Student: The target is an RlpA-like double-psi beta-barrel protein, or one domain of it, with this sequence: MPTTDAAATTKPTDAAADAAPVPTFSGEATYYAADGTGACGFSASANLMVAAMNKAQYQKSVCGKCVRVKGPKGEVTVRIVDLCPGCKQGDLDLSEEAFTQIASLSAGRVKISWSFVTCP

The starting binder is an antibody Fv: VH: EVKLQESGPSLVKPSQTLSLTCSVTGDSNRIPAVSWIRQFPGNRLEYMGFVSYSGLTVYNPSLKSRISITRDTSKNQYYLDLNSVTTEDTAVYYCANPSLDYWGQGTTVTVSS VL: DIELTQSPATLSVTPGNSVSISCRASQSLKTPTGTSALFWYQQKSHESPRLLIKYADELESGIPSRFSGSGSGTDFTLSINSVETEDLAVYFCQQSYSDLVTFGGGTKLEIK

Predicted starting complex, target first:
């Protein structure tokens, strides 16, 4: 079975063993003022391509993982650094810098699809 | 819960600058930018522009020579300045979030001598 | 600028009947992911606009199911099935496909 973070995070061999399909999630993206720290507890970083994970899919094991987000204007890869408590399953709250890679800021909220990927 | 509220003068003389404030209260982290929209007599809506938390702006090209949208991060306030107004700028002015699903109540501005 | 043309400008309906309002865009609003960036709003007298429909056909939370949206690309329809007296309002379409948001001219729904 392709793993999601919710389904497979407890087994040490799952991520490396097979070429199983990676799950794709759908939802909406919004943006927020990502100013350095978040629920994941990381120190501030020069990398501004970050996101907050929706409440249903957040757990500490997603912290530091990367997702590739596809939106209306393109794609961006972001690192999960925070929790979005008001976001629904499938949603991501992107840094302003990341959101501009997939949509105009004046749109405010756009449809996305996304998957976990190896961080670059 | 987020609340947006417009404030400013209800009467402005031609050739003056119209200055309005949008105050954001409540869960302000959910409003990363503010848009200004106006509604003319006869119902027509016109998007004027927006400013993001980081200060990026988009302006309607029809207003670009006259409009400035700014913000004060310490007060969670956003400002609209429209220069050189005429009677054609008489409208109800709204502020809203970027996705336009939270709107203020609107403030009526009349431009008259 | 992306122009949105609504029709009719005004319509009058007896409660219980159904209506449709048209919005035509001057260019396609369909994004590469297949979603149309078209939204519908209701504005009652002395109120700010209220979002009804997202992405052409998705009902906003809290909106009665008698409202629905359809269409893709350039041609869109808002439908109100079994109109109620509280539906007296002006209805607007809005696009966020381009950097500059634009609105349709509005359709005034009158109740007989």
């Amino acid at each position: 079975m392709p793993t999601t973070d919710a389904a497979a995070t407890t087994k040490p061999t799952d991520a490396a063993a097979d070429a199983a399909p990676v799950p794709t999630f759908s939802g909406e993206a919004t943006y927020y003022a990502a100013d350095g720290t978040g629920a994941c507890g990381f120190s501030a970083s020069a990398n501004l391509m970050v996101a907050a994970m929706n409440k249903a899919q957040y757990q500490k094991s997603v912290c530091g993982k990367c997702v590739r987000v596809k939106g209306p204007k393109g794609e961006v890869t972001v690192r999960i650094v925070d929790l979005c408590p008001g976001c629904k399953q499938g949603d991501l709250d992107l840094s302003e810098e990341a959101f501009t890679q997939i949509a105009s800021l004046s749109a405010g909220r756009v449809k996305i699809s996304w998957s976990f990927v190896t961080c670059p | 819960e987020v609340k947006l509220q417009e404030s400013g003068p209800s009467l402005v003389k031609p050739s003056q600058t119209l200055s309005l404030t949008c105050s954001v209260t409540g869960d302000s982290n959910r409003i990363p930018a503010v848009s200004w929209i106006r509604q003319f007599p006869g119902n027509r809506l016109e998007y004027m522009g927006f400013v993001s938390y980081s200060g990026l702006t988009v302006y309607n090209p029809s207003l670009k020579s006259r409009i400035s949208i700014t913000r004060d991060t310490s007060k969670n306030q956003y400002y609209l300045d429209l220069n050189s107004v005429t009677t054609e700028d008489t409208a109800v002015y709204y502020c809203a979030n970027p996705s336009l699903d939270y709107w203020g109540q609107g403030t009526t501005v009349t431009v008259s001598s | 600028d992306i122009e949105l043309t609504q029709s009719p400008a005004t319509l009058s309906v007896t409660p219980g009947n159904s209506v449709s309002i048209s919005c035509r865009a001057s260019q396609s609003l369909k994004t590469p992911t297949g979603t149309s960036a078209l939204f519908w709003y209701q504005q009652k007298s002395h109120e700010s606009p209220r979002l009804l429909i997202k992405y052409a056909d998705e009902l906003e939370s809290g909106i009665p199911s008698r409202f629905s949206g359809s269409g893709s690309g350039t041609d869109f329809t808002l439908s109100i099935n079994s109109v109620e007296t509280e539906d007296l309002a002006v209805y607007f379409c809005q696009q966020s496909y381009s950097d500059l948001v634009t609105f349709g001219g509005g359709t005034k729904l009158e109740i007989k």

Where does it sit?

Tutor: Across helical residues such as E96 and L105, strand residues E28, Y31 and K111, and loops around P72 and G108. Binder residues carry H: or L: and are numbered sequentially along each chain; unprefixed residues are the target's. All structures and outcomes here are computer predictions, untested by experiment.

Student: Is the H:S54→G variant worse at binding than the starting design?

Tutor: No, they're predicted to be comparable. The CDR-H2 serine hydrogen-bonds to E96, and glycine does so through its backbone, apparently making the hydroxyl dispensable. The starting design stays.

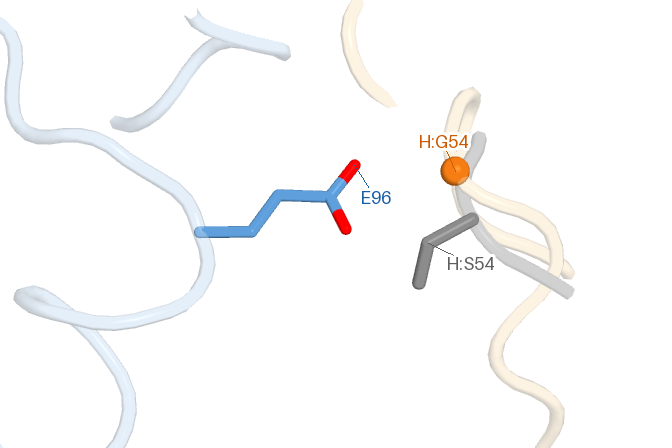
H:S54→G beside E96, with the old side chain gray, the new orange and the target blue. Dashes in these pictures mark polar contacts in a single prediction; some don't hold up in repeat predictions, and the text doesn't count them.

Student: Would L:Y55→D leave binding unaffected?

Tutor: No, predicted binding drops sharply. This CDR-L2 tyrosine hydrogen-bonds to E28 and lies against E28, V110 and K111. Aspartate forms a salt bridge with K111 but puts negative charge near E28, as L:E58 now does too. Repulsion and the missing ring probably outweigh the new bridge.

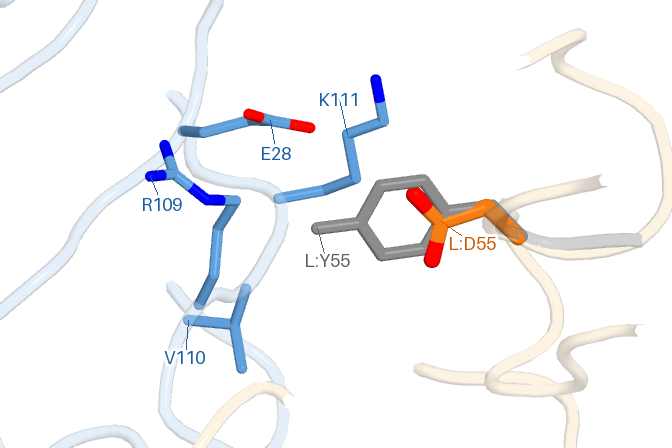
L:Y55→D with E28, V110 and K111.

Student: How would you categorise H:P32→N?

Tutor: As affinity-neutral in the prediction. The CDR-H1 proline rests on Y31 and Y32, whereas asparagine only grazes them and A33. A new backbone hydrogen bond between H:Y53 and E96 may compensate. The swap isn't kept.

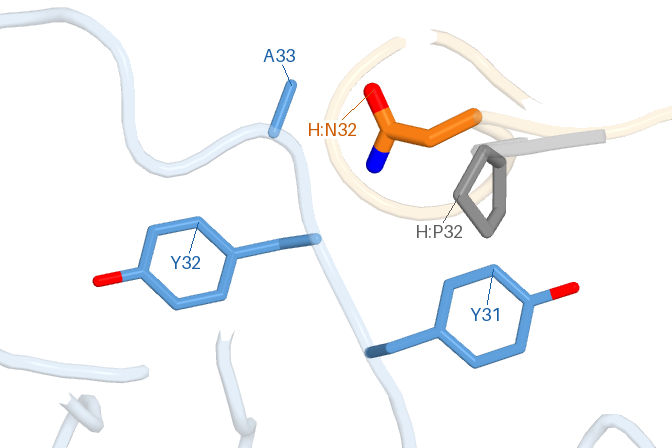
H:P32→N with Y31, Y32 and A33.

Student: Give me a call on H:R30→H/H:F50→N/H:S52→E.

Tutor: Cut; predicted binding is far worse. H:R30 loses only marginal contacts, but asparagine gives up the phenylalanine's packing on L105 and S106. Glutamate reaches L105 while replacing a hydrogen bond to E96 with a like charge. Either CDR-H2 change could be responsible.

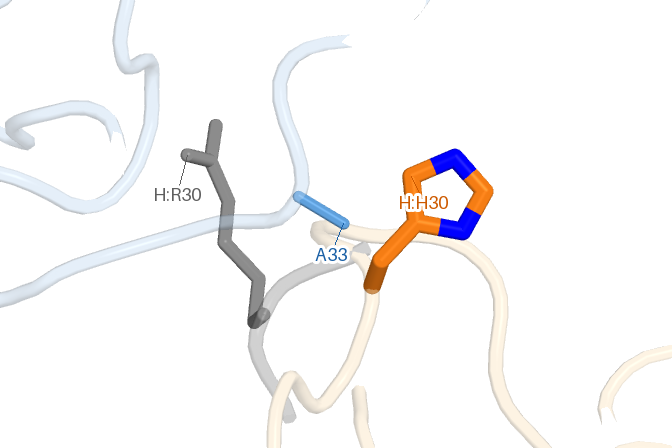
H:R30→H near A33, with the old binder laid onto the new pose.

Student: Does H:P32→M/H:Y53→H/L:E58→S bind less well than the best design so far?

Tutor: Yes, it's expected to bind less well. Methionine loses the proline's hold on Y31 and Y32, and serine loses the CDR-L2 salt bridge to K111. Histidine keeps the tyrosine's A33 contact and adds a backbone hydrogen bond to E96, seemingly too little compensation.

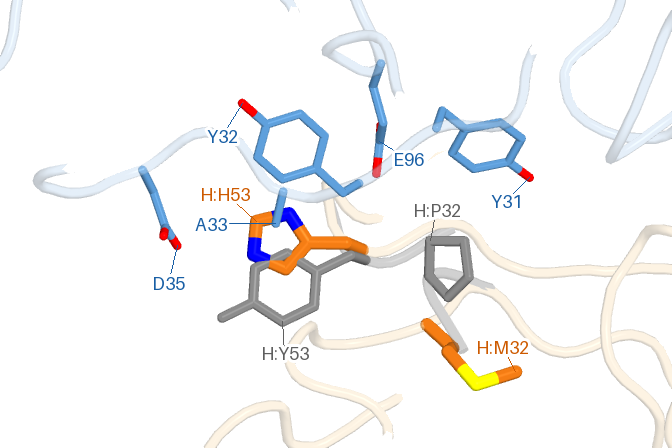
H:Y53→H and H:P32→M with Y31, Y32, A33 and E96.

Student: Is complex formation favoured or disfavoured by H:Y53→H/H:P98→R/L:Y55→R?

Tutor: Strongly disfavoured in the prediction, with no reliable placement to read contacts from. A long cation replaces the CDR-H3 proline that sat against Y31, and another replaces the tyrosine beside K111. Crowding or repulsion is plausible, but no single swap can be blamed.

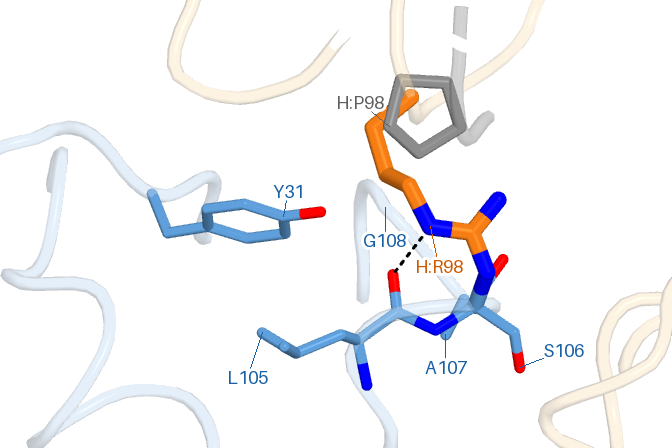
H:P98→R with Y31 and L105 through G108.

Student: Is H:F50→Y/H:Y53→L/L:E58→F worse at binding than the best design so far?

Tutor: Yes, it's predicted to be worse. The new tyrosine still covers L105 and S106, and leucine still meets A33, but phenylalanine abandons K111. Both variants lacking that salt bridge fare worse, which suggests it matters, though neither isolates it.

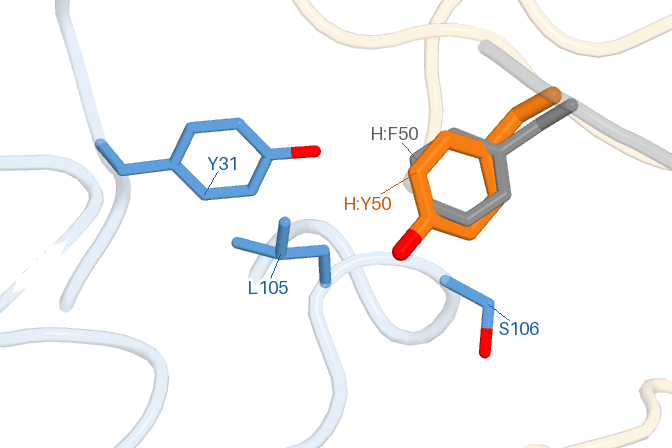
H:F50→Y with Y31, L105 and S106.

Student: Is it true that L:T35→S would leave binding unaffected?

Tutor: Yes, essentially, according to the prediction. The CDR-L1 threonine leans on K111, while serine, a methyl group smaller, just brushes it. That contact seems to contribute little, and the best design so far stands.

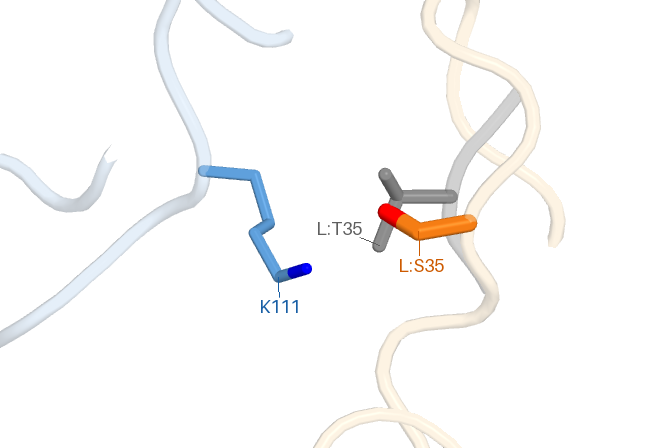
L:T35→S beside K111.

Student: Which category fits L:T35→V/L:S98→T/L:D99→G?

Tutor: Affinity-reducing, by a large predicted margin. Valine preserves the K111 contact, and L:S98 had only a faint touch on S106 to lose. Glycine, however, forfeits the CDR-L3 aspartate's hydrogen bond to S104 and the backbone one to S106, the likeliest cause.

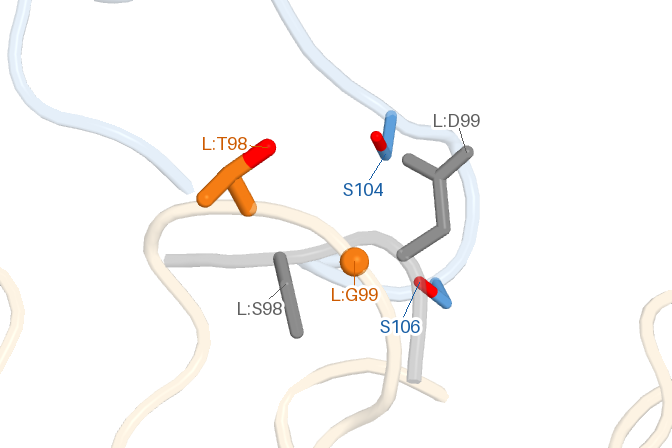
L:D99→G and L:S98→T with S104 and S106.

Student: Keep or cut H:P32→N/H:S99→A/L:T33→V?

Tutor: Indifferent; predicted binding is flat, so they aren't carried forward. Asparagine again loosens contact with Y31 and Y32, and alanine sits against G108 as serine did. Valine turns a glancing touch on G71 into packing against K70, G71 and K111, without net benefit.

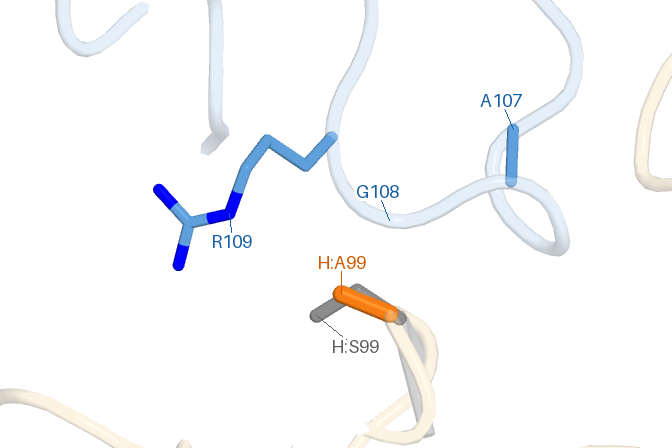
H:S99→A with A107, G108 and R109.

Student: Does H:Y53→M/H:L56→S/H:P98→L bind less well than the best design so far?

Tutor: Yes, far less well in the prediction. Methionine retains A33 and adds a backbone hydrogen bond to E96, the new leucine retains Y31, and H:S99 gains R109. The clear loss is H:L56's hydrophobic contact with L105. Removing proline may also reshape CDR-H3, but the contacts don't fully explain so large a drop.

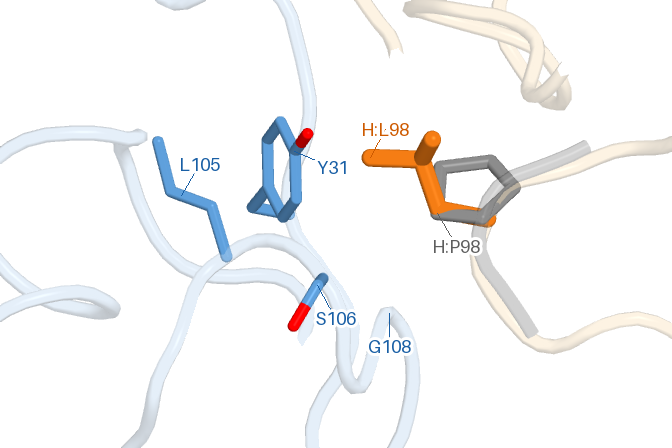
H:P98→L with Y31, L105, S106 and G108.

Student: Do H:S99→I/L:Y55→L/L:S98→L favour or disfavour complex formation?

Tutor: They're predicted to disfavour it heavily, leaving the binder's position uncertain. Bulky side chains replace serines beside G108 and S106, perhaps crowding them, and leucine cannot supply the tyrosine's hydrogen bond to E28.

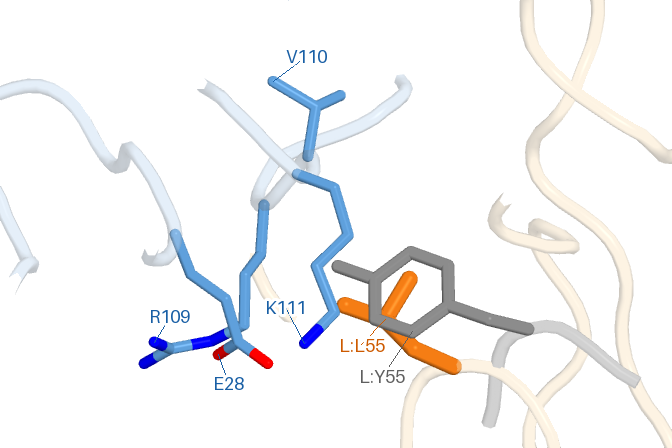
L:Y55→L with E28, V110 and K111.

Student: Is L:Y55→K worse at binding than the best design so far?

Tutor: Yes, predicted binding is much worse, with no dependable pose. Lysine could in principle pair with E28, but it would also neighbour K111. Since either charge alone fares badly here, the site probably prefers tyrosine's neutral ring and hydroxyl.

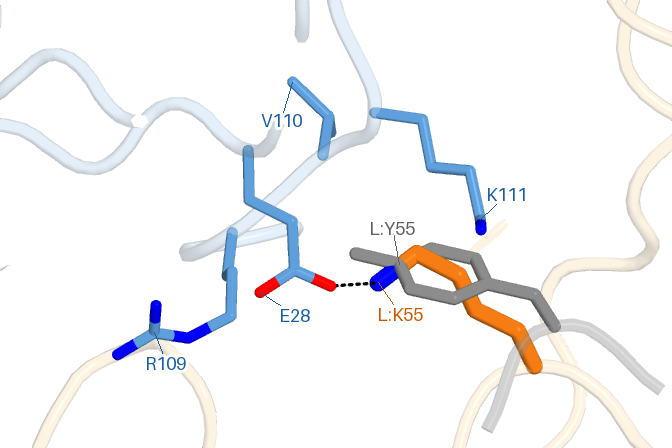
L:Y55→K with E28, V110 and K111.

Student: Would H:S52→T leave binding unaffected?

Tutor: No, predicted binding rises. Threonine keeps the serine's hydrogen bond to E96 and also packs against that residue, while H:P98 gains contact with G108. The extra methyl probably snugs the fit without sacrificing the hydroxyl. This becomes the best design so far.

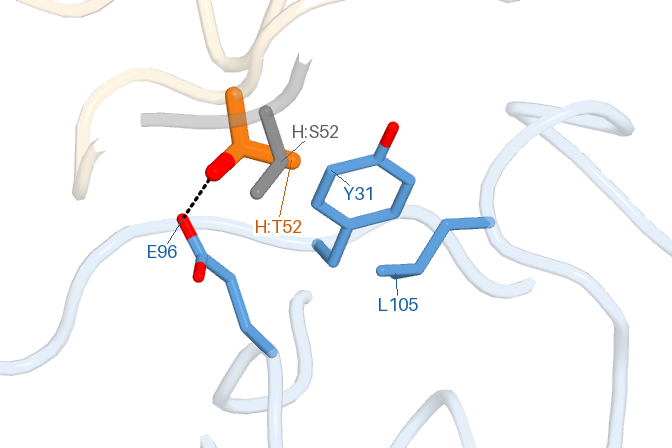
H:S52→T with Y31, E96 and L105.

Student: How do you categorise H:R30→G/H:A33→L/H:T52→H?

Tutor: As strongly affinity-reducing in the prediction, with no trustworthy pose. The arginine only skimmed Y32, but the alanine sat against Y31 and the threonine against E96. Larger side chains may not fit in those two places. The threonine design stays.

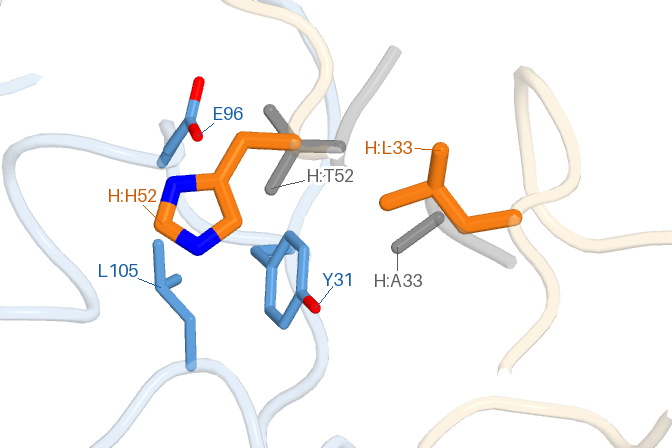
H:T52→H and H:A33→L with Y31, E96 and L105.

Student: What's your call on H:L56→R/L:P32→L/L:Y97→H?

Tutor: Keep; predicted binding improves. H:L56 was by now only brushing E96 and L105, whereas arginine packs on E96 and forms salt bridges with E96 and E97, complementing that acidic helix. In CDR-L1, leucine extends the proline's P72 contact to K73 and, having the amide hydrogen proline lacks, forms a backbone-to-backbone hydrogen bond with P72. In CDR-L3, histidine makes a backbone hydrogen bond to K73, where tyrosine had no stable contact. Elsewhere, H:T52 gains packing on Y31 as H:P98 loses it, and L:T33 settles against G71. The three swaps share the credit.

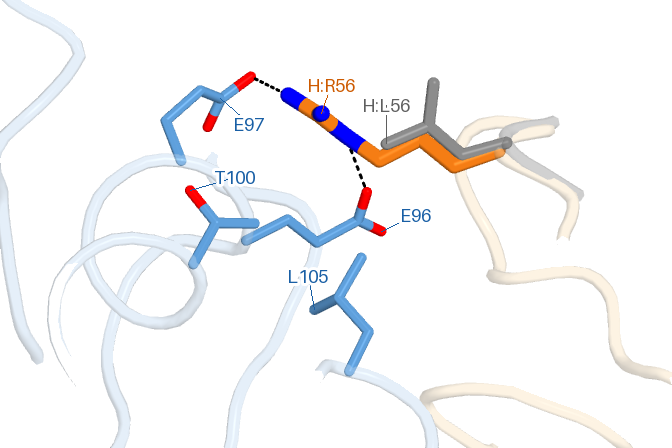
H:L56→R with E96, E97, T100 and L105.

Student: Which design is best overall?

Tutor: That one, carrying H:S52→T/H:L56→R/L:P32→L/L:Y97→H. It has a confidently modelled interface and is predicted to bind better than the start: VH: EVKLQESGPSLVKPSQTLSLTCSVTGDSNRIPAVSWIRQFPGNRLEYMGFVTYSGRTVYNPSLKSRISITRDTSKNQYYLDLNSVTTEDTAVYYCANPSLDYWGQGTTVTVSS VL: DIELTQSPATLSVTPGNSVSISCRASQSLKTLTGTSALFWYQQKSHESPRLLIKYADELESGIPSRFSGSGSGTDFTLSINSVETEDLAVYFCQQSHSDLVTFGGGTKLEIK

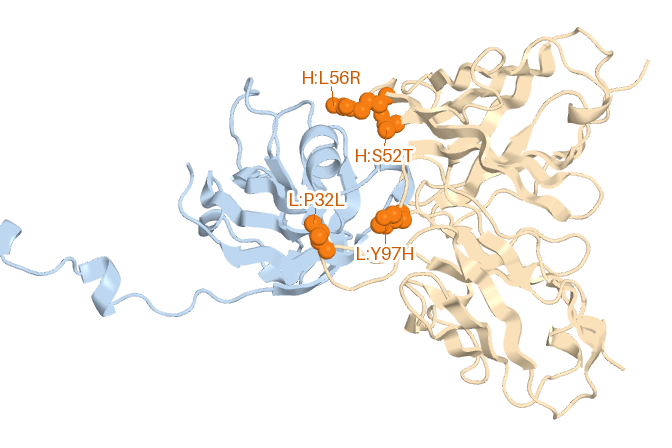
The final complex, with the target pale blue, the binder pale orange and changed side chains as orange spheres.

Student: So what does this target want from a binder?

Tutor: The predictions favour tyrosine at L:55, spanning E28 and K111, and a small hydroxyl residue at H:52, preferably threonine, facing E96. Less directly, grouped swaps support arginine at H:56 for E96 and E97, glutamate at L:58 for K111, aspartate at L:99 for S104 and S106, and phenylalanine at H:50 over L105. They also support leucine at L:32 and histidine at L:97 along the P72–K73 loop. H:54 and L:35 tolerate smaller residues, and H:32 accepts asparagine.

The predictions argue against a charge at L:55 and, more tentatively, against an acid facing E96 or extra bulk at H:33, H:52 and H:98 around Y31.